# Antibody substitutions against bL27: a design review

The target is the large ribosomal subunit protein bL27 from Planctomycetota, in a sequence that may be one domain of it.

Target sequence: MAHKMGTGSTTNGRDSNAQRRGIKCYGGETVTAGSIIVRQCGSRFKAGFGASTGRDYTIFAVQDGVVRFRNRFIDIVAAAPVADKA

Starting antibody, heavy and light variable domains, each numbered straight through from its first residue: VH: QVQLQQPGAELVKPGASVKLSCKASGYTFTDSAIHWVKQRPGRGLEWIGRIIADDGSTKYNEKFKSKATLTVDKPSSTAYMQLSSLTSEDSAVYYCARELRFSEVGIDYWGQGTTLTVSS VL: QAVVTQESALTTSPGETVTLTCRSSTGAVTTVDYPNWVQEKPDHLFTGLIGGTSNRAPGVPARFSGSLIGDKAALTITGAQTEDEAIYFCALALNNVWVFGGGTKLTVL

Every structure here is a computed model, and whether each change helps or hurts binding is likewise a computational prediction that no experiment has confirmed.

## Heavy E99→Q

E99 sits in the third heavy-chain loop, CDR-H3. The substitution keeps the side chain's size and swaps its negative charge for a neutral amide. The starting antibody has no reliably modelled placement on the target, so no contact can be assigned to E99.

Versus the running best, which is still the starting antibody, E99→Q is predicted to bind equally well. It is not carried forward. Q99 has no dependable placement either, so the contacts cannot say why the charge makes so little difference here.

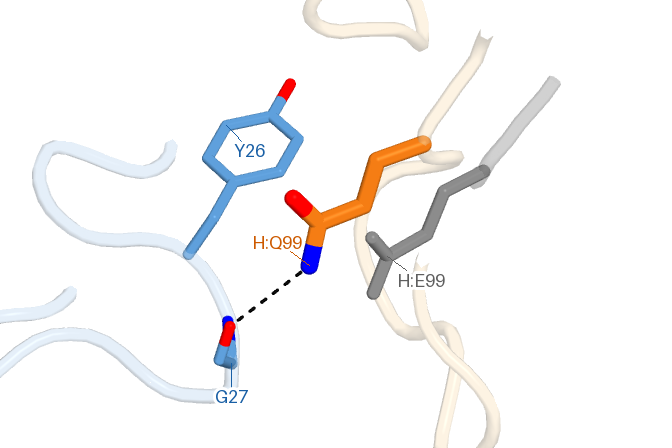
Heavy E99→Q, with the old side chain in gray, the new one in orange and target residues Y26 and G27 in blue. In every panel, a dashed line is a polar contact in that particular model; only those that persist from model to model count as bonds in the text.

## Heavy R50→Y

R50 lies in CDR-H2. Tyrosine replaces a long, positively charged side chain with an aromatic ring. As before, the model gives no trustworthy contact for the arginine.

It seems that the R50→Y variant binds the target less strongly than the running best, by prediction, and R50 stays. The new pose is equally uncertain. Loss of the positive charge is one possible reason, but the contacts cannot confirm it.

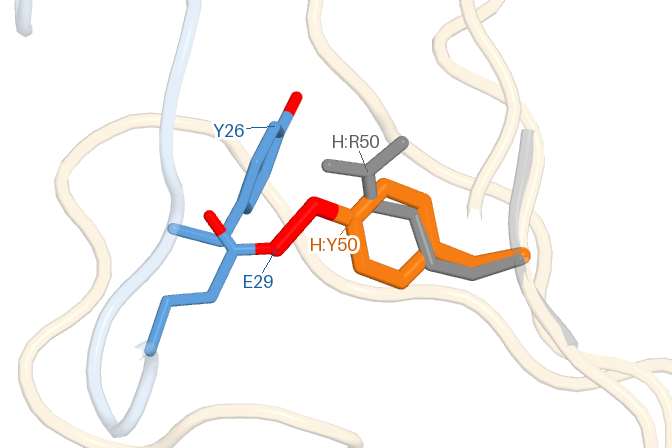
Heavy R50→Y, with the old binder laid onto the new pose and target residues Y26 and E29 drawn.

## Light W98→M

W98 is in the light chain's third loop, CDR-L3. Methionine is still hydrophobic, but it is smaller and has no aromatic ring. The tryptophan's contacts are unresolved in the running best.

In the W98→M variant, the predicted bond with the target is weaker than in the running best, so tryptophan is kept. With no dependable pose on either side of the comparison, the lost ring is only a plausible cause.

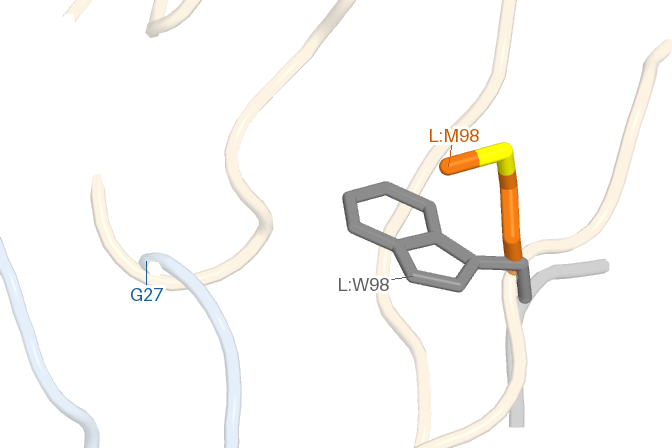
Light W98→M, shown beside target residue G27.

## Heavy D54→N

D54 is in CDR-H2. Asparagine has nearly the same shape without the negative charge. No contact can be read with confidence for the aspartate.

Versus the running best, D54→N is predicted to bind better, and N54 is carried forward. The model now places the N54 side chain in a hydrogen bond with the backbone of the target's R21. That bond may contribute, although without a reliable earlier pose it cannot be called a gained contact.

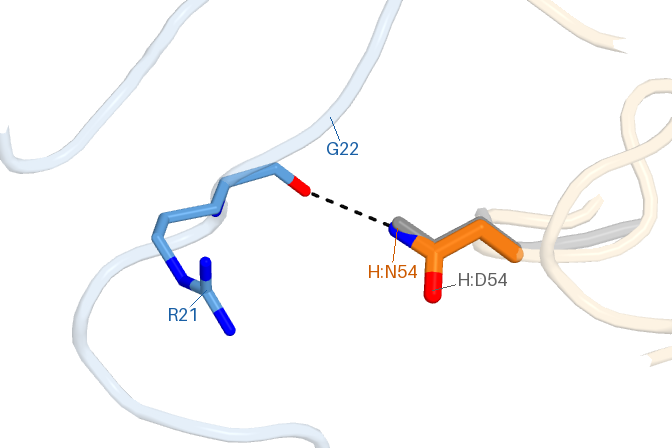
Heavy D54→N, with the old binder laid onto the new pose and target residues R21 and G22 drawn.

## Heavy S103→T

S103, in CDR-H3, only grazes the target's F69. Threonine keeps the hydroxyl and adds a methyl group.

It seems that the S103→T variant binds the target less strongly than the running best, as far as the model can tell, and the serine remains. No trustworthy contact is modelled for T103. The added bulk may be unwelcome in this loop, but the contacts do not show how.

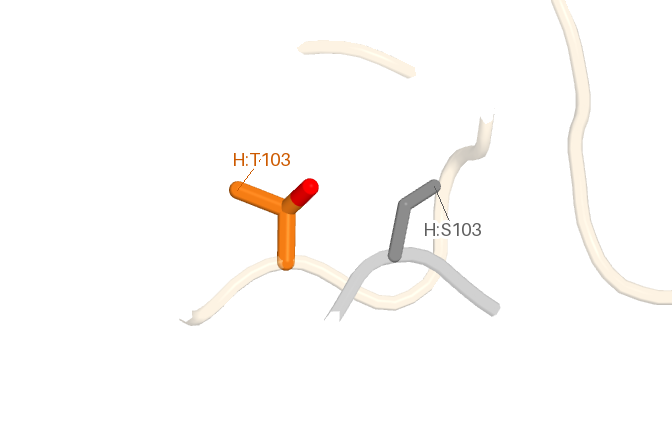
Heavy S103→T, with no target residue close enough to be drawn.

## Light V32→A

V32, in CDR-L1, packs against V66, V77 and A79 of the target, a small hydrophobic patch. Alanine is also nonpolar but fills less space.

In the V32→A variant, the bond with the target is predicted to be stronger than in the running best, and A32 is carried forward. Its contacts are lighter, just brushing V66, V77 and A78. Contact alone therefore doesn't explain the gain; the smaller side chain may relieve crowding.

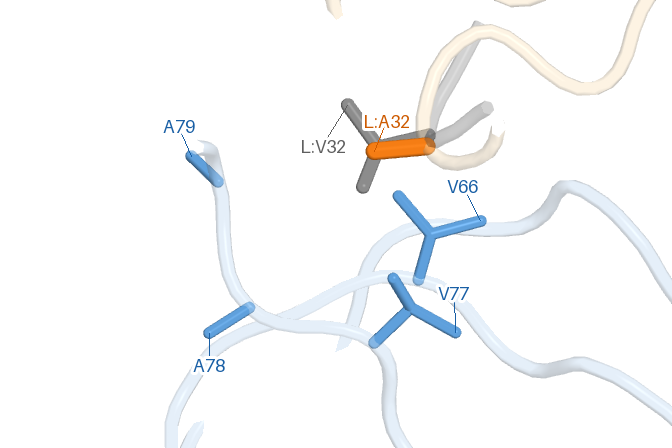
Light V32→A, with target residues V66, V77, A78 and A79 drawn.

## Heavy S103→T, now alongside light A32

The same substitution is tried again in the updated antibody. S103 still makes only slight contact with the target's F69.

Versus the running best, S103→T is predicted to bind far worse this time, and the serine stays again. T103 has no dependable contacts. The repeat supports the idea that the extra methyl is poorly tolerated, without revealing what it disturbs.

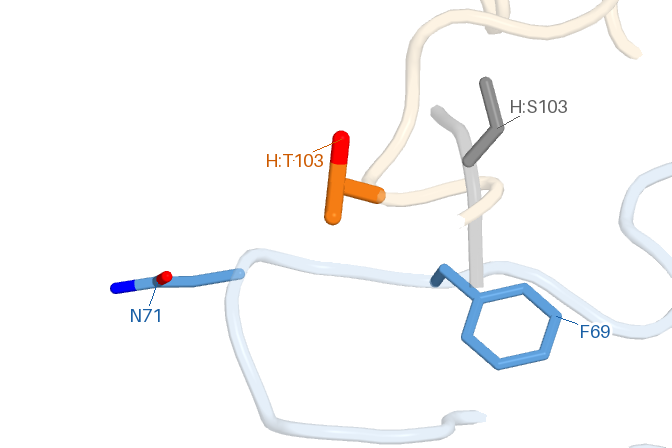
Heavy S103→T in the antibody carrying light A32, with target residues F69 and N71 drawn.

## Heavy S57→D, heavy E99→Q and light N95→R

Three substitutions arrive together. In the running best, heavy S57 (CDR-H2) and light N95 (CDR-L3) have no steady contact with the target, while heavy E99 packs on the target's Y26. The changes add a negative charge at 57, remove one at 99 and add a positive charge at light 95.

It seems that the S57→D, E99→Q, N95→R variant binds the target more strongly than the running best, on the model's prediction, and all three are carried forward. Q99 keeps its packing on Y26, and its side chain gains a hydrogen bond to the backbone of G27. D57 still has no steady contact, and R95 just brushes V82.

Nearby, heavy F102 forms a backbone-to-backbone hydrogen bond with C25 and packs on it; heavy R101 trades I23 for C25. The backbone bond from heavy A33 to Y26 and heavy K59's packing on E29 are lost. The Q99 bond may help, but E99→Q alone was neutral in the starting antibody, and the trio's gain can't be divided among its members.

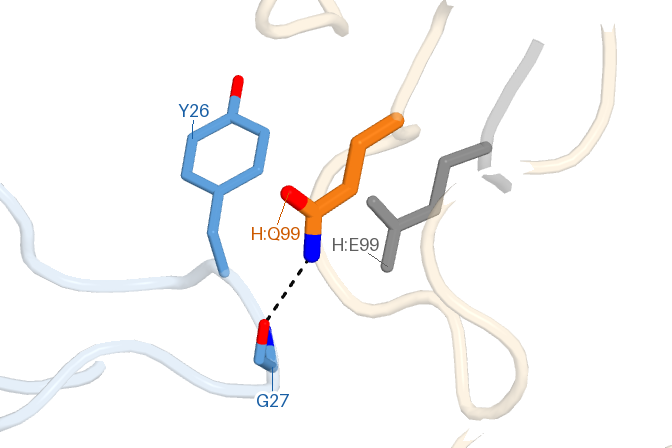
Heavy E99→Q in the triple variant, with target residues Y26 and G27 drawn.

## Heavy N54→P, heavy R101→N and heavy F102→H

N54 now lightly touches the target's R20. R101 packs on C25 and Y26 despite having R20, a like charge, close by. F102 packs on C25, V38, F45 and F69, and its backbone hydrogen-bonds to that of C25. The substitutions bring in a rigid proline, a shorter polar side chain and a more polar ring.

In the N54→P, R101→N, F102→H variant, the bond with the target is expected to be weaker than in the running best, so none is kept. P54 has no steady contact, N101 packs on I23 and Y26, and H102 keeps only F45. Reduced hydrophobic packing at 102 is a likely contributor, though the three effects can't be separated.

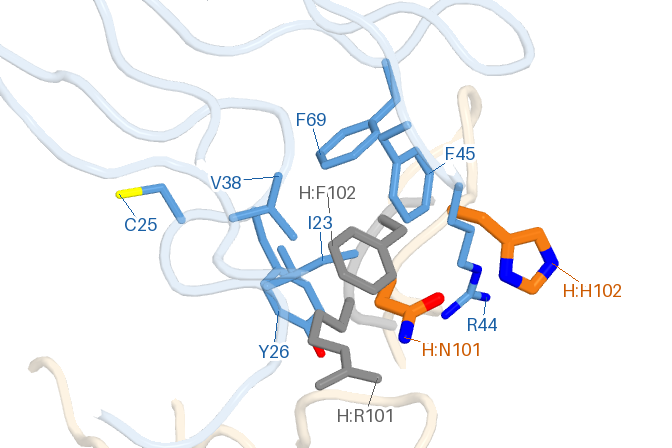
Heavy R101→N and F102→H, with target residues I23, C25, Y26, V38, R44, F45 and F69 drawn.

## Light A93→V

A93, in CDR-L3, makes slight contact with the target's G28. Valine is a larger hydrophobic side chain.

Versus the running best, A93→V is predicted to bind better, and V93 is carried forward. It touches G28 just as lightly, while light Y34 loses its packing on R68. These contacts don't account for the improvement.

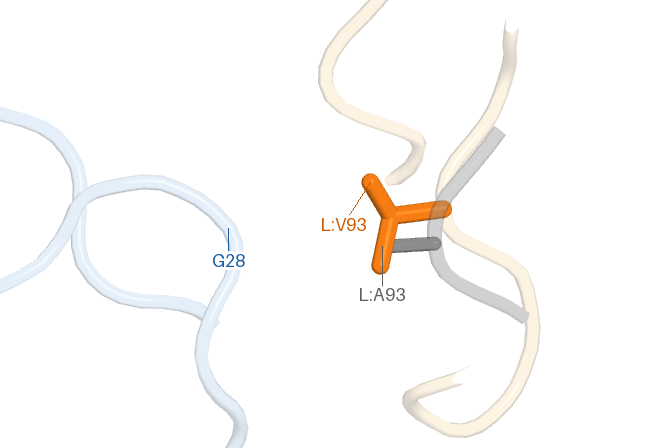
Light A93→V, shown beside target residue G28.

## Light T31→G, light A32→G and light N96→S

In CDR-L1, T31 packs on the target's R68 and A32 on V77 and A79. In CDR-L3, the N96 side chain hydrogen-bonds to both the backbone and the side chain of T30. Two side chains are removed and the third is shortened.

It seems that the T31→G, A32→G, N96→S variant binds the target less strongly than the running best, again by prediction, and all three are dropped. G31 only grazes V77, G32 lightly touches V66, V77, A78 and A79, and S96 keeps just the side-chain bond to T30. Thinner contact is a reasonable explanation, but no single substitution can be blamed.

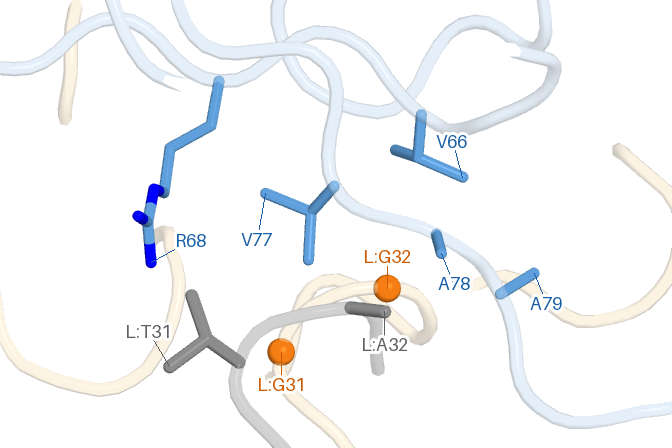
Light T31→G and A32→G, with target residues V66, R68, V77, A78 and A79 drawn.

## Heavy R101→M

R101 packs on the target's C25 and Y26. Methionine is a flexible, hydrophobic side chain with no charge.

In the R101→M variant, the bond with the target is weaker than in the running best, according to the prediction, and arginine stays. M101 still packs on Y26 but loses C25. The shorter reach of methionine may matter.

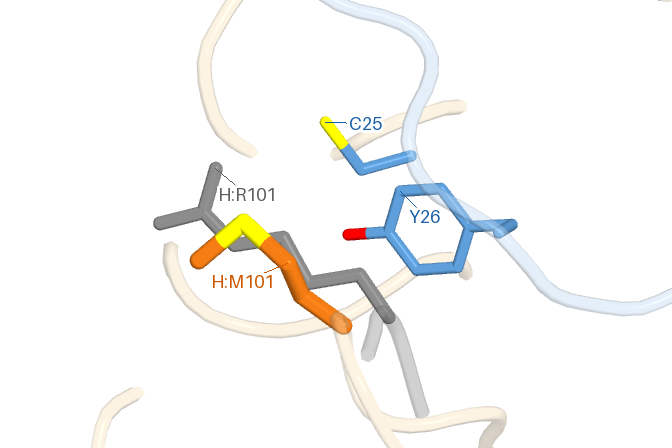
Heavy R101→M, with target residues C25 and Y26 drawn.

## Heavy N54→D and light L94→F

Heavy N54, the earlier replacement for aspartate, no longer has a steady contact. Nor does light L94, in CDR-L3. One substitution restores the negative charge at 54; the other puts an aromatic ring at 94.

Versus the running best, N54→D with L94→F is predicted to bind better, and both are carried forward. D54 now forms a salt bridge with the target's K24, while F94 still has no steady contact. The backbone bond from heavy A33 to Y26 returns, and heavy K59 loses a salt bridge with E29. Opposite charges at D54 and K24 offer a sensible reason, but L94→F may also contribute.

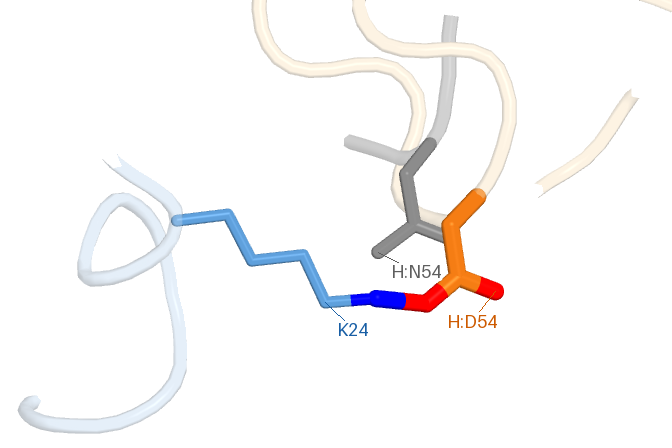
Heavy N54→D, shown beside target residue K24.

## Heavy F102→S and heavy E104→A

F102 packs on the target's V38, R44, F45 and F69. E104 packs on F69 and R70, and its side chain hydrogen-bonds to the backbone of N71. Serine removes an aromatic ring; alanine removes a charged, hydrogen-bonding group.

It seems that the F102→S, E104→A variant binds the target far less strongly than the running best, in the model's estimate, and both original residues stay. S102 packs on I23, F45 and F69, and A104 on F69 alone. The A33 bond to Y26 and the D54 salt bridge with K24 also disappear. Losing the ring and the acid together plausibly weakens the site, but their shares are unknown.

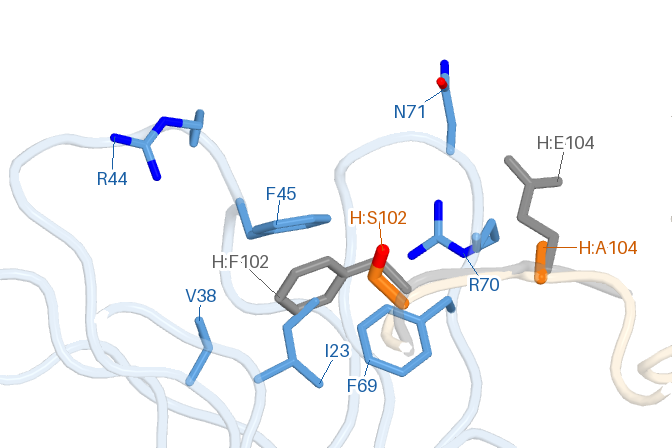
Heavy F102→S and E104→A, with target residues I23, V38, R44, F45, F69, R70 and N71 drawn.

## Heavy L100→Y

L100, in CDR-H3, lightly touches the target's Y26. Tyrosine is bulkier and adds a hydroxyl.

In the L100→Y variant, the bond with the target is predicted to be far weaker than in the running best, and leucine is kept. Y100 touches Y26 as lightly as before, but F102 loses its packing on V38 and F69, and A33 loses its backbone bond to Y26. The larger side chain may displace its neighbors.

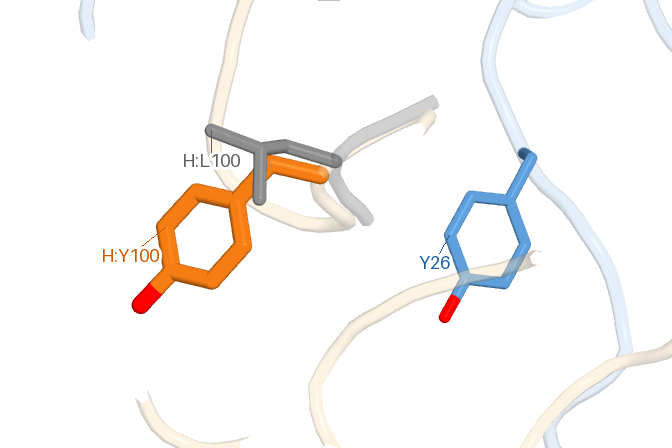
Heavy L100→Y, shown beside target residue Y26.

## The final design

The overall best is the variant that pairs heavy D54 with light F94. Relative to the start, it carries heavy S57→D and E99→Q, and light V32→A, A93→V, L94→F and N95→R. Heavy 54 is aspartate again, as it was at the outset. This design is predicted to bind far better than the starting antibody, and its modelled interface is now confident.

Final heavy and light sequences: VH: QVQLQQPGAELVKPGASVKLSCKASGYTFTDSAIHWVKQRPGRGLEWIGRIIADDGDTKYNEKFKSKATLTVDKPSSTAYMQLSSLTSEDSAVYYCARQLRFSEVGIDYWGQGTTLTVSS VL: QAVVTQESALTTSPGETVTLTCRSSTGAVTTADYPNWVQEKPDHLFTGLIGGTSNRAPGVPARFSGSLIGDKAALTITGAQTEDEAIYFCALVFRNVWVFGGGTKLTVL

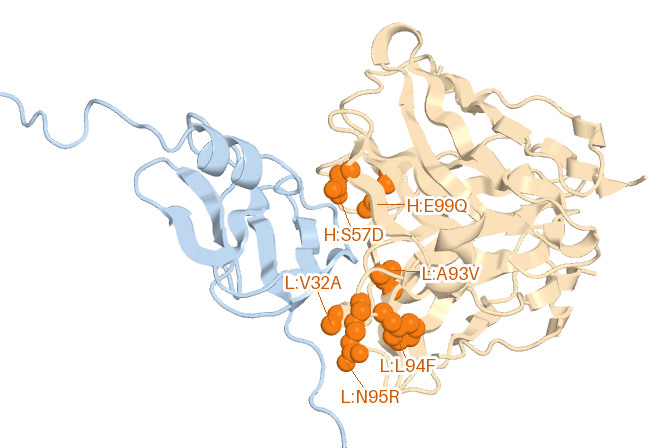
The whole final complex, with the target in pale blue, the binder in pale orange and the side chains that differ from the start as orange spheres.

## What this target wants from a binder

The predictions favor a heavy chain that pairs hydrophobic packing with well-placed charge. At 102, an aromatic side chain suits the target's V38, F45 and F69; histidine and serine both fared worse there, though always alongside other changes. Next to it, E104 reaches R70 and the backbone of N71, and is best left acidic, with the caveat that it was tested only together with F102.

Around the target's Y26, keep L100 and R101. Tyrosine at 100 and methionine at 101 each did worse alone, so arginine is favored despite the target's K24 nearby. Glutamine at 99 fits, bonding to G27, but its own benefit is unproven. Serine at 103 should stay small, since threonine lost ground twice.

In CDR-H2, keep R50, which forms a salt bridge with the target's E29 in the final model. Position 54 is less settled: asparagine helped early, and aspartate, facing K24, did better later in company with light F94. Proline there is a poor bet, though it was never tested alone.

The light chain wants a small nonpolar side chain at 32, against V77 and A79. Alanine improved on valine, while glycine appeared only in a losing combination. Keep N96 for its bond to the T30 backbone, and keep W98. Valine at 93 is favored, for reasons the contacts leave open.

Above all, avoid trimming side chains that already pack or bond, and avoid adding bulk within CDR-H3.